# Fitting a nanobody to an HTH HARE-type domain

A methionine sits on a strand of the target, an HTH HARE-type domain-containing protein from Planctomycetota, at a site that mixes alanine and proline with charged side chains. The binder is a nanobody. All structures and outcomes here come from computation, and none has been measured.

Target sequence: MKTTKKNTKKQTSKKQTAKKPQAAKNVPAEPAKKMSGLDAAAKVLAEAGEPMNAKAIVETALAKGYWATGGKTPQGTLHAAMSREIVAKQDKSRFRKAARGMFELNR

Starting nanobody: QVQLVESGGGLVRPGGSLRLSCAASGSIDSSYSWGWYRQAPGKQRELVARIDSNGSTNYADSVKGRFTISRDNAKNAVYLQMNSLKPEDTAVYYCNALNSYYNPKIYWGQGTQVTVSS

Here is the predicted structure of the unmutated complex.
């Protein structure tokens, strides 16, 4: 009786069992009601009316409740995402760089 | 410490022109990027025009072809030539300056009123 619990614990031997708790953690409770990170950034920038770096944008979006993130480095992720949109969409991007590392609305 | 002072605002009829100036007190260098912004009552402040350290410019769509931003590094100043003014250009206009390499701090002027009205 004493060692049978190892096999039940070893249901993680498939690694899929370990992913189950990780998958449950990766389902944010409110993403359907909150805007995406890029939409939140655009709203923050519109309300600020000035250039902001990605760290300030994230802090403001979280504080205002516009966005929820489970990521470990949300400012780096947001910086990369805004930069990709600028390159990909050019004049149609929601964002432009006012200076290195400083973003503002493109309109 | 840097202080920015706008001037050149006033009342003008539709179709008229104004030239705004923004001068820095104290020394800022050519690495600074400058911008003009405007805010109408009850609205969010918005970009009008920006000029970077290389002289490259960006304009809001609503002002392209009518407004021109320029800079004079010797005078530590930025200018906004506003032509073909419309009532919707009525706002307080602000300049700012920032240096992206060393200090993300943004220096703002106090603003100058521009009113376009019959």
């Amino acid at each position: 009786m004493k060692t049978t619990k190892k096999n039940t614990k070893k249901q993680t031997s498939k690694k899929q069992t370990a992913k189950k708790p990780q998958a449950a953690k990766n389902v944010p409770a409110e993403p359907a009601k909150k805007m995406s990170g890029l939409d939140a950034a655009a709203k923050v920038l519109a309300e600020a009316g000035e250039p902001m770096n990605a760290k300030a944008i994230v802090e403001t979006a979280l504080a205002k409740g516009y966005w929820a993130t489970g990521g470990k480095t949300p400012q780096g992720t947001l910086h990369a995402a805004m930069s990709r949109e600028i390159v990909a969409k050019q004049d149609k991007s929601r964002f432009r760089k006012a200076a290195r590392g400083m973003f503002e609305l493109n309109r | 410490q840097v202080q920015l002072v706008e001037s050149g605002g006033g009342l003008v009829r539709p179709g008229g022109s104004l030239r705004l100036s923004c001068a820095a007190s104290g020394s800022i260098d050519s690495s600074y990027s400058w911008g003009w912004y405007r805010q109408a009552p009850g609205k969010q402040r918005e970009l009008v025009a920006r000029i970077d350290s290389n002289g490259s410019t960006n304009y809001a769509d609503s002002v392209k072809g009518r407004f021109t931003i320029s800079r004079d590094n010797a005078k530590n100043a930025v200018y906004l030539q506003m032509n073909s003014l419309k009532p919707e250009d009525t706002a307080v206009y602000y300049c700012n300056a920032l240096n992206s390499y060393y200090n993300p701090k943004i220096y703002w002027g106090q603003g100058t009123q521009v009113t376009v009205s019959s």

Numbering runs sequentially along each chain, without an antibody scheme. Each variant is made from the parent sequence, meaning the best design so far, and is compared with it.

## Y101D and I106L

Problem: Does the Y101D, I106L variant bind more tightly than the starting nanobody?

Solution: Yes, it is predicted to, and it becomes the parent sequence. In CDR3, Tyr101 lies against target Arg100, whereas Asp101 has no steady partner. Leu106 keeps isoleucine's contact with target Glu50 but loses Pro51, while binder Leu98 gains target Met102. Neither change can be credited alone.

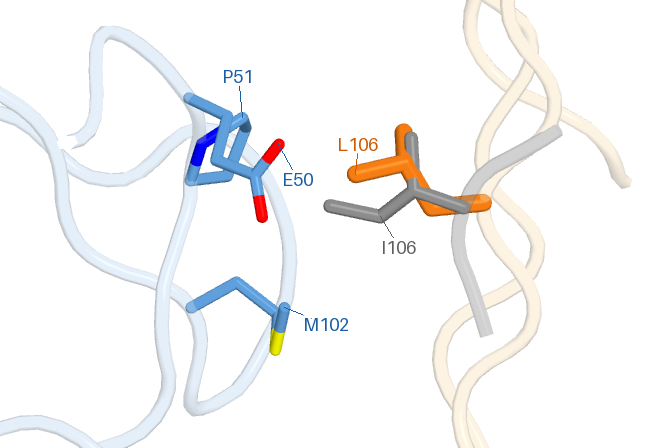
I106L beside target Glu50, Pro51 and Met102, with the old side chain gray, the new one orange and target residues blue. In every panel, a dashed line is a polar contact in that particular model; the text follows the consensus of the predictions, so the two can differ.

## R50K

Problem: If we make R50K in CDR2, do we lose affinity?

Solution: Yes, predicted affinity falls sharply. Arginine rests on target Ala98, while lysine forms a salt bridge with target Glu104. Binder Leu47 loses target Arg96 and Glu104, and binder Asn58 loses its packing on Arg96. Keeping the charge apparently cannot make up for that packing.

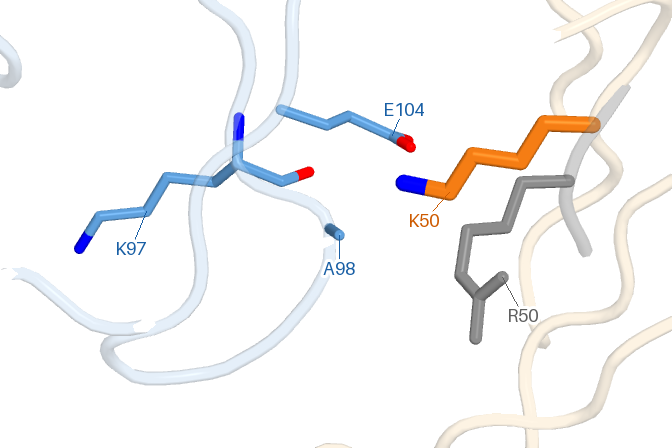
R50K with target Lys97, Ala98 and Glu104.

## N96D and S100V

Problem: Are N96D and S100V, both in CDR3, harmful or helpful to the complex?

Solution: Very harmful, by prediction. In the parent sequence, Asn96 grazes target Pro51 and Ser100 hydrogen-bonds to the backbone of target Arg100. The variant cannot be placed reliably, so its contacts offer no explanation.

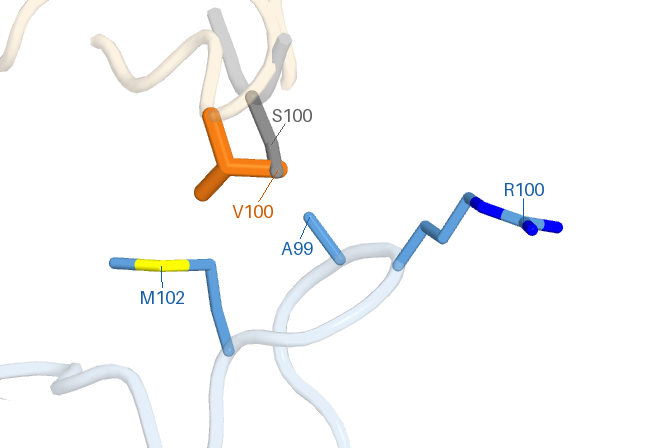
S100V overlaid on the parent's pose, with target Ala99, Arg100 and Met102.

## S100G

Problem: Does the S100G variant bind more tightly than the parent sequence?

Solution: Yes, modelled binding is tighter, and the change is kept. Glycine gives up serine's hydrogen bond and only brushes target Ala99, Arg100 and Met102. In the framework, Tyr37 gains target Pro51 and Gln44 loses target Glu47. A smaller, more flexible residue may let the loop settle better.

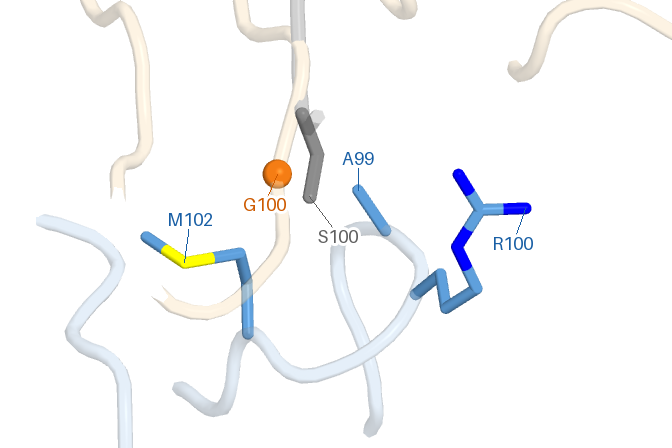
S100G with target Ala99, Arg100 and Met102.

## S33L and G100N

Problem: If we make S33L in CDR1 along with G100N, do we lose affinity?

Solution: Yes, computed affinity drops steeply. Both new side chains lean on target Ala99, but binder Ser33 and Arg50 no longer supply hydrogen bonds to the backbone of target Ala98. Leucine lacks serine's hydroxyl, a plausible cost, though either change could be responsible.

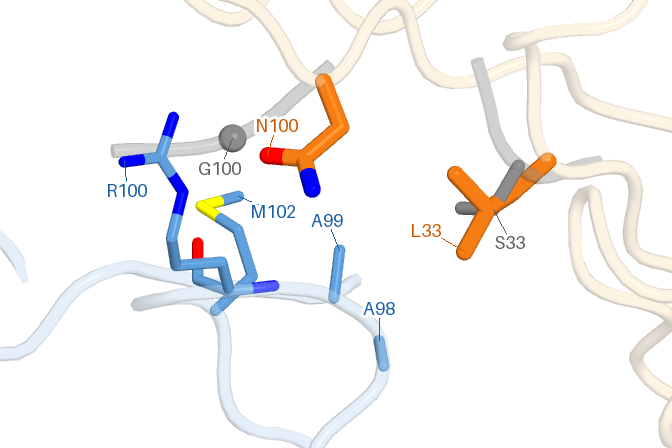
S33L and G100N with target Ala98, Ala99, Arg100 and Met102.

## L98D

Problem: Is L98D in CDR3 harmful or helpful?

Solution: It is predicted to be very harmful. Binder Leu98 nestles against target Pro51, Ala98, Ala99 and Met102, and aspartate yields no dependable complex. Burying a charge on this nonpolar patch is probably costly.

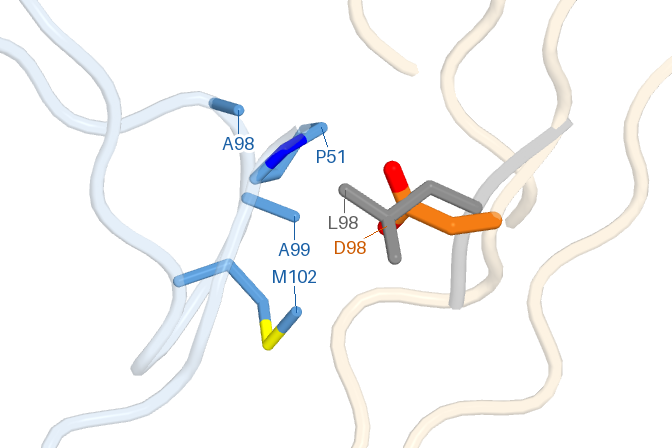
L98D overlaid on the parent's pose, with target Pro51, Ala98, Ala99 and Met102.

## N58F and G100Y

Problem: Does the N58F, G100Y variant bind more tightly?

Solution: No, it is expected to bind far less tightly, and its placement is uncertain. In the parent sequence, CDR2's Asn58 meets target Arg96, and Gly100 skims target Ala99, Arg100 and Met102. Either aromatic ring might be too bulky.

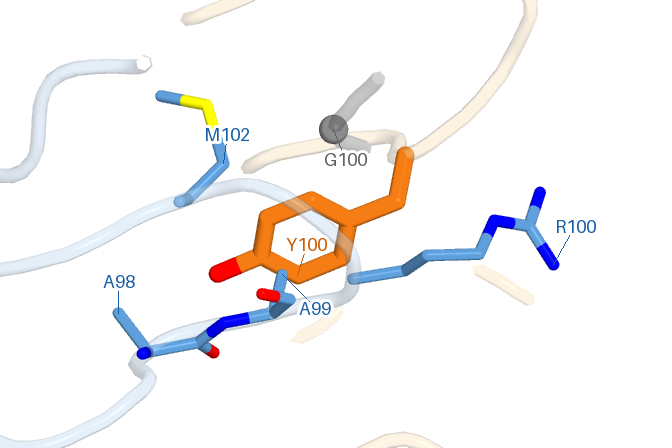
G100Y overlaid on the parent's pose, with target Ala98, Ala99, Arg100 and Met102.

## R50K and Y102R

Problem: Do R50K and Y102R together cost affinity?

Solution: Yes, the predicted loss is large, with no trustworthy pose. Before the changes, binder Arg50 touches target Ala98 and hydrogen-bonds to its backbone, while CDR3's Tyr102 hardly reaches target Asn53. R50K fares badly alone, so it may be enough to explain this.

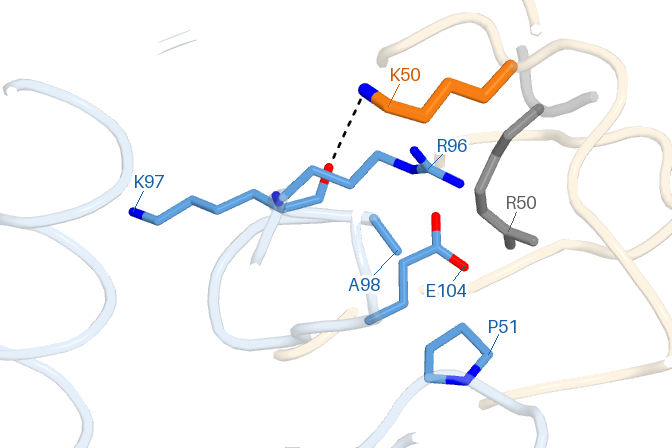
R50K with target Pro51, Arg96, Lys97, Ala98 and Glu104.

## N54D

Problem: Is N54D in CDR2 harmful or helpful?

Solution: Neither; it is computed to be roughly neutral and is not kept. Neither residue contacts the target steadily, which may explain the tolerance. Binder Arg50 trades its hydrogen bond to target Ala98 for a salt bridge with Glu104.

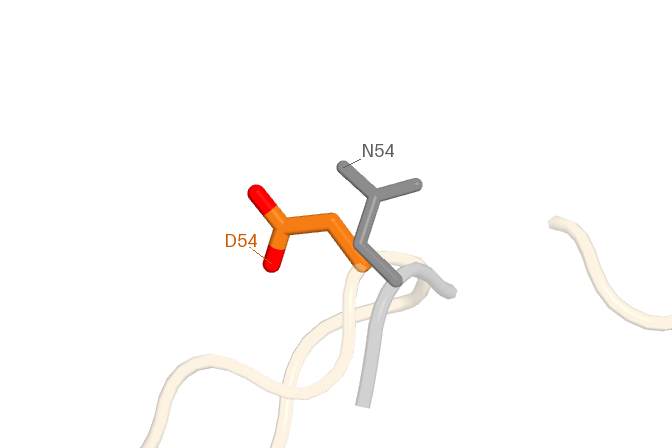
N54D, with no target residue near enough to draw.

## S33W

Problem: Does the S33W variant bind more tightly?

Solution: No, predicted binding is far weaker, and no clear pose emerges. Serine's small hydroxyl reaches the backbone of target Ala98. Tryptophan, like leucine earlier, removes that group and adds bulk where there may be little room.

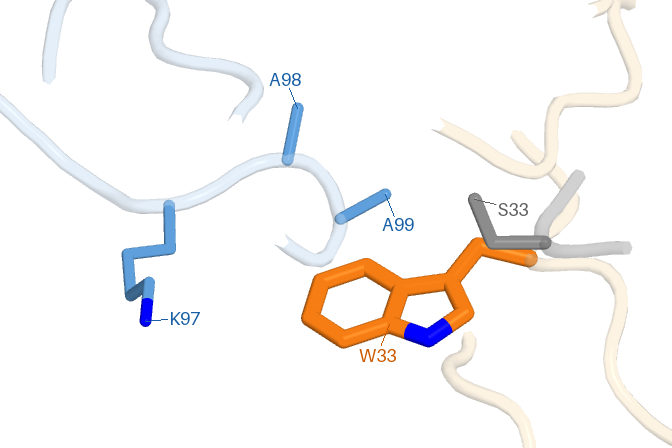
S33W with target Lys97, Ala98 and Ala99.

## L98M

Problem: If we make L98M, do we lose affinity?

Solution: Yes, modelled affinity falls a long way. Methionine meets target Pro51, Ala98, Ala99 and Met102 just as leucine does, so the contacts do not explain it. Its longer, more flexible chain may cost more to hold still.

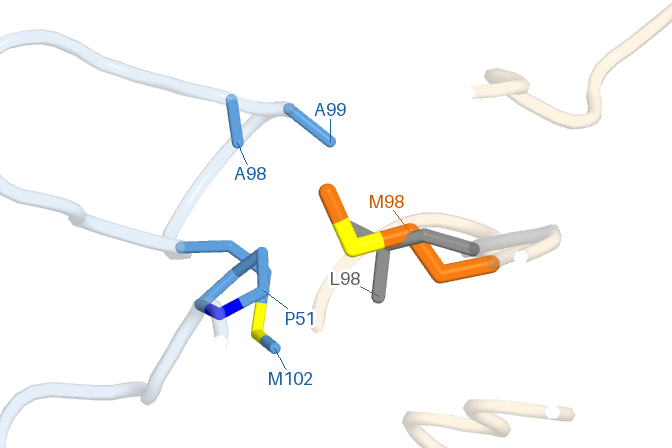
L98M with target Pro51, Ala98, Ala99 and Met102.

## L98Y and D101H

Problem: Are L98Y and D101H harmful or helpful together?

Solution: Strongly harmful in the prediction, which finds no reliable arrangement. Tyrosine may crowd the nonpolar patch that leucine covers. Histidine replaces Asp101, which in this parent sequence shares a backbone-to-backbone hydrogen bond with target Arg100. The effects cannot be separated.

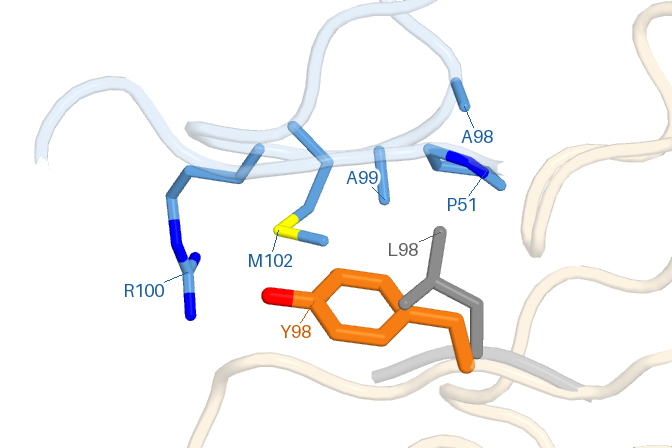
L98Y overlaid on the parent's pose, with target Pro51, Ala98, Ala99, Arg100 and Met102.

## L106Q

Problem: Does the L106Q variant bind more tightly?

Solution: No, it is predicted to bind about as tightly, and leucine stays. Glutamine exchanges packing on target Glu50 for a hydrogen bond to the backbone of target Pro51. Hydrogen bonds from binder Arg50 to target Ala98 and from binder Trp108 to target Glu50 disappear, perhaps offsetting the gain.

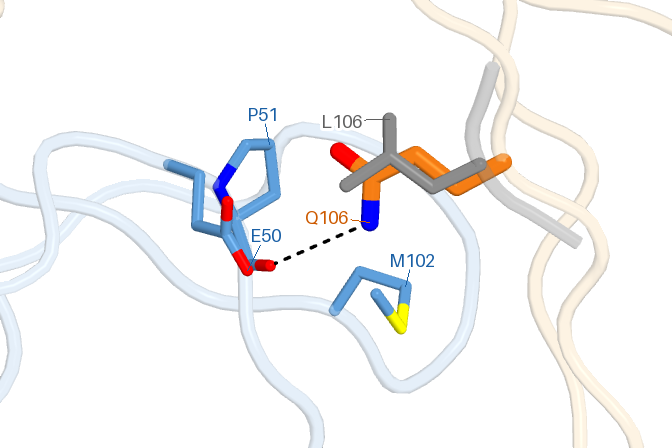
L106Q with target Glu50, Pro51 and Met102.

## P104T

Problem: If we make P104T in CDR3, do we lose affinity?

Solution: Yes, the computed loss is large. Both residues lie against target Met102, but binder Tyr37 loses target Pro51 as binder Gln44 regains target Glu47. Proline's rigid ring may hold the loop in a shape that threonine cannot maintain.

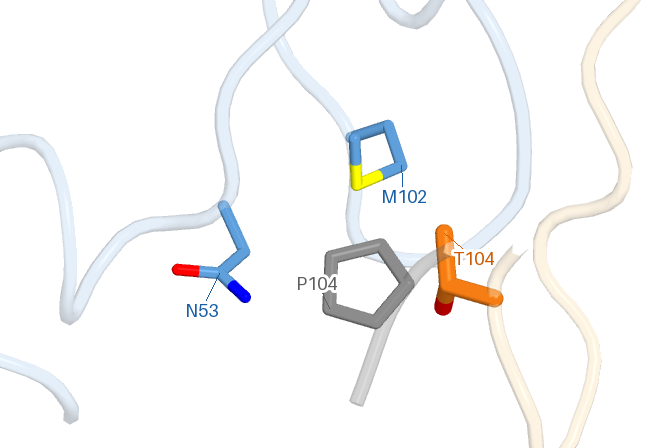
P104T with target Asn53 and Met102.

## L98W

Problem: Is L98W harmful or helpful?

Solution: It is modelled as very harmful, leaving no credible pose. Tryptophan is hydrophobic, but probably too large for leucine's place among target Pro51, Ala98, Ala99 and Met102.

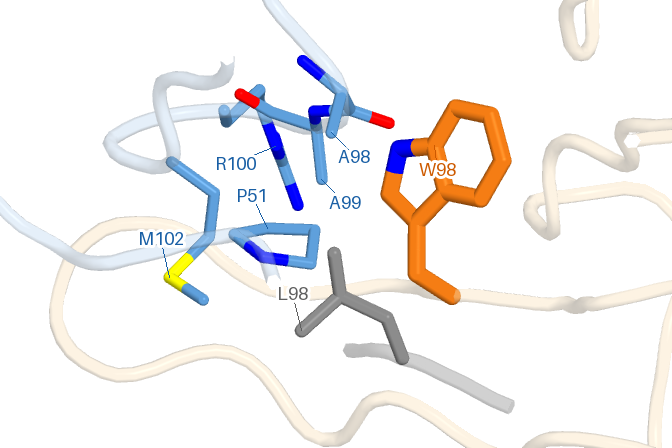
L98W with target Pro51, Ala98, Ala99, Arg100 and Met102.

## L98V

Problem: Does the L98V variant bind more tightly?

Solution: Yes, predicted binding is tighter, and valine is carried forward. It keeps target Ala98, Ala99 and Met102 but releases Pro51. Binder Tyr37 gains target Gly49 and Glu50, while binder Arg50 settles against target Glu104 and loses its hydrogen bond to Ala98. A compact nonpolar side chain may let the neighboring framework fit more closely.

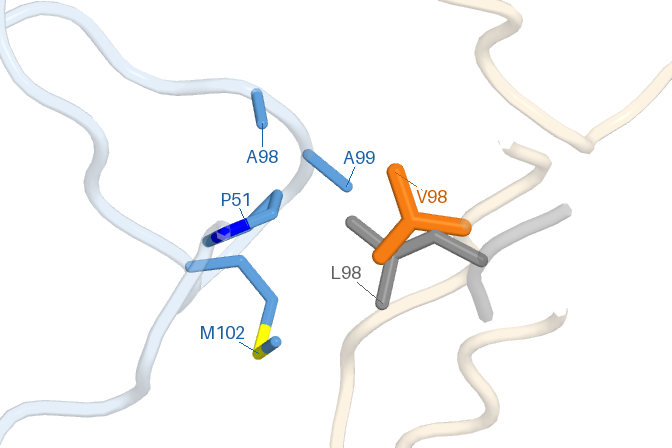
L98V with target Pro51, Ala98, Ala99 and Met102.

## D52L and D101E

Problem: If we make D52L and D101E, do we lose affinity?

Solution: No, we gain predicted affinity, and both changes join the parent sequence. In CDR2, Asp52 has no steady partner, whereas Leu52 covers target Ala98, whose methyl group suits a nonpolar neighbor.

Binder Glu101 only grazes target Arg100, giving up aspartate's salt bridge, packing and backbone hydrogen bond. Binder Val98 leaves target Ala98, binder Arg50 loses packing on target Glu104, and binder Trp108 loses its hydrogen bond to target Glu50. The leucine contact may outweigh these losses, but neither change is tested alone.

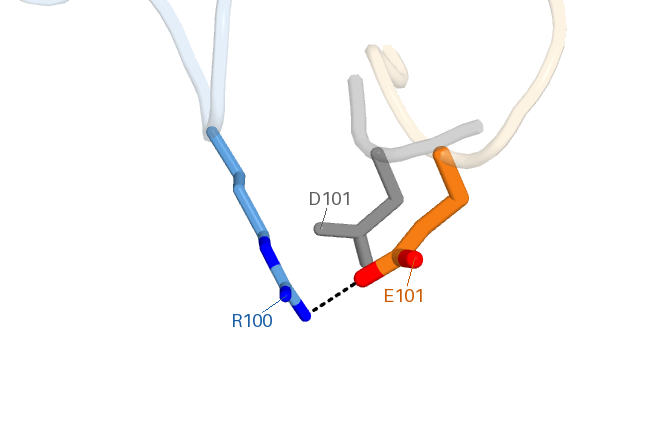
D101E with target Arg100.

## S33W and V98I

Problem: Are S33W and V98I harmful or helpful together?

Solution: Very harmful by computation, with no convincing pose. In the parent sequence, Ser33 hydrogen-bonds to the backbone of target Ala98, and Val98 rests on target Ala99 and Met102. S33W is damaging alone, so this says little about isoleucine.

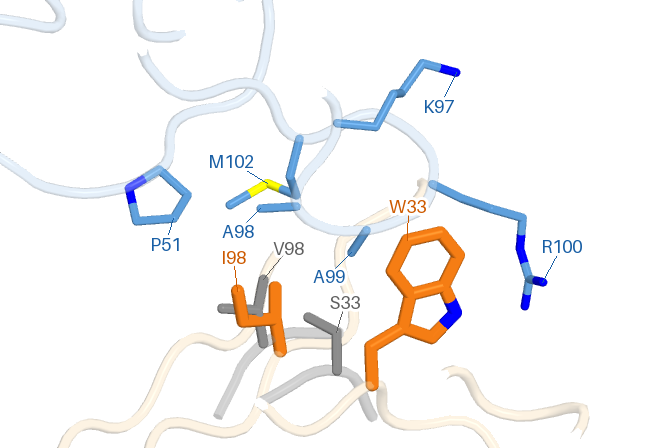
V98I and S33W with target Pro51, Lys97, Ala98, Ala99, Arg100 and Met102.

## What this target wants from a binder

The best design carries D52L, L98V, S100G, Y101E and I106L. It is predicted to bind far better than the start, with a confidently modelled interface.

Final sequence: QVQLVESGGGLVRPGGSLRLSCAASGSIDSSYSWGWYRQAPGKQRELVARILSNGSTNYADSVKGRFTISRDNAKNAVYLQMNSLKPEDTAVYYCNAVNGEYNPKLYWGQGTQVTVSS

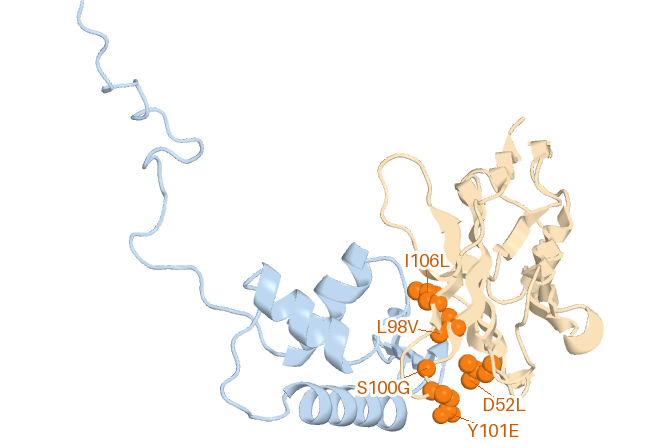
The whole final complex, with the target pale blue, the binder pale orange and side chains that differ from the start as orange spheres.

The predictions favor compact nonpolar contact with target Ala99 and Met102. In CDR3, that means valine at 98 and proline at 104, with glycine at 100 between them. Around target Ala98, they favor binder Ser33 for its hydrogen bond to the backbone, Arg50 for packing and a salt bridge to target Glu104, and Leu52, which is supported only together with Glu101.

The framework carries much of the remaining modelled interface, though no variant tests it. Binder Tyr37 covers target Gly49, Glu50 and Pro51 and hydrogen-bonds to Glu104, which binder Leu47 also touches. Binder Arg45 forms a salt bridge with target Glu50, and binder Trp108 packs against that same glutamate. From CDR2, Asn58 hydrogen-bonds to target Arg96.

Binder position 54 tolerates aspartate, and 106 tolerates glutamine. The predictions argue against aspartate, methionine or a large ring at 98, bulk at 33, lysine at 50 and threonine at 104. Larger residues at 100 also look unfavorable, though they appear only in paired changes.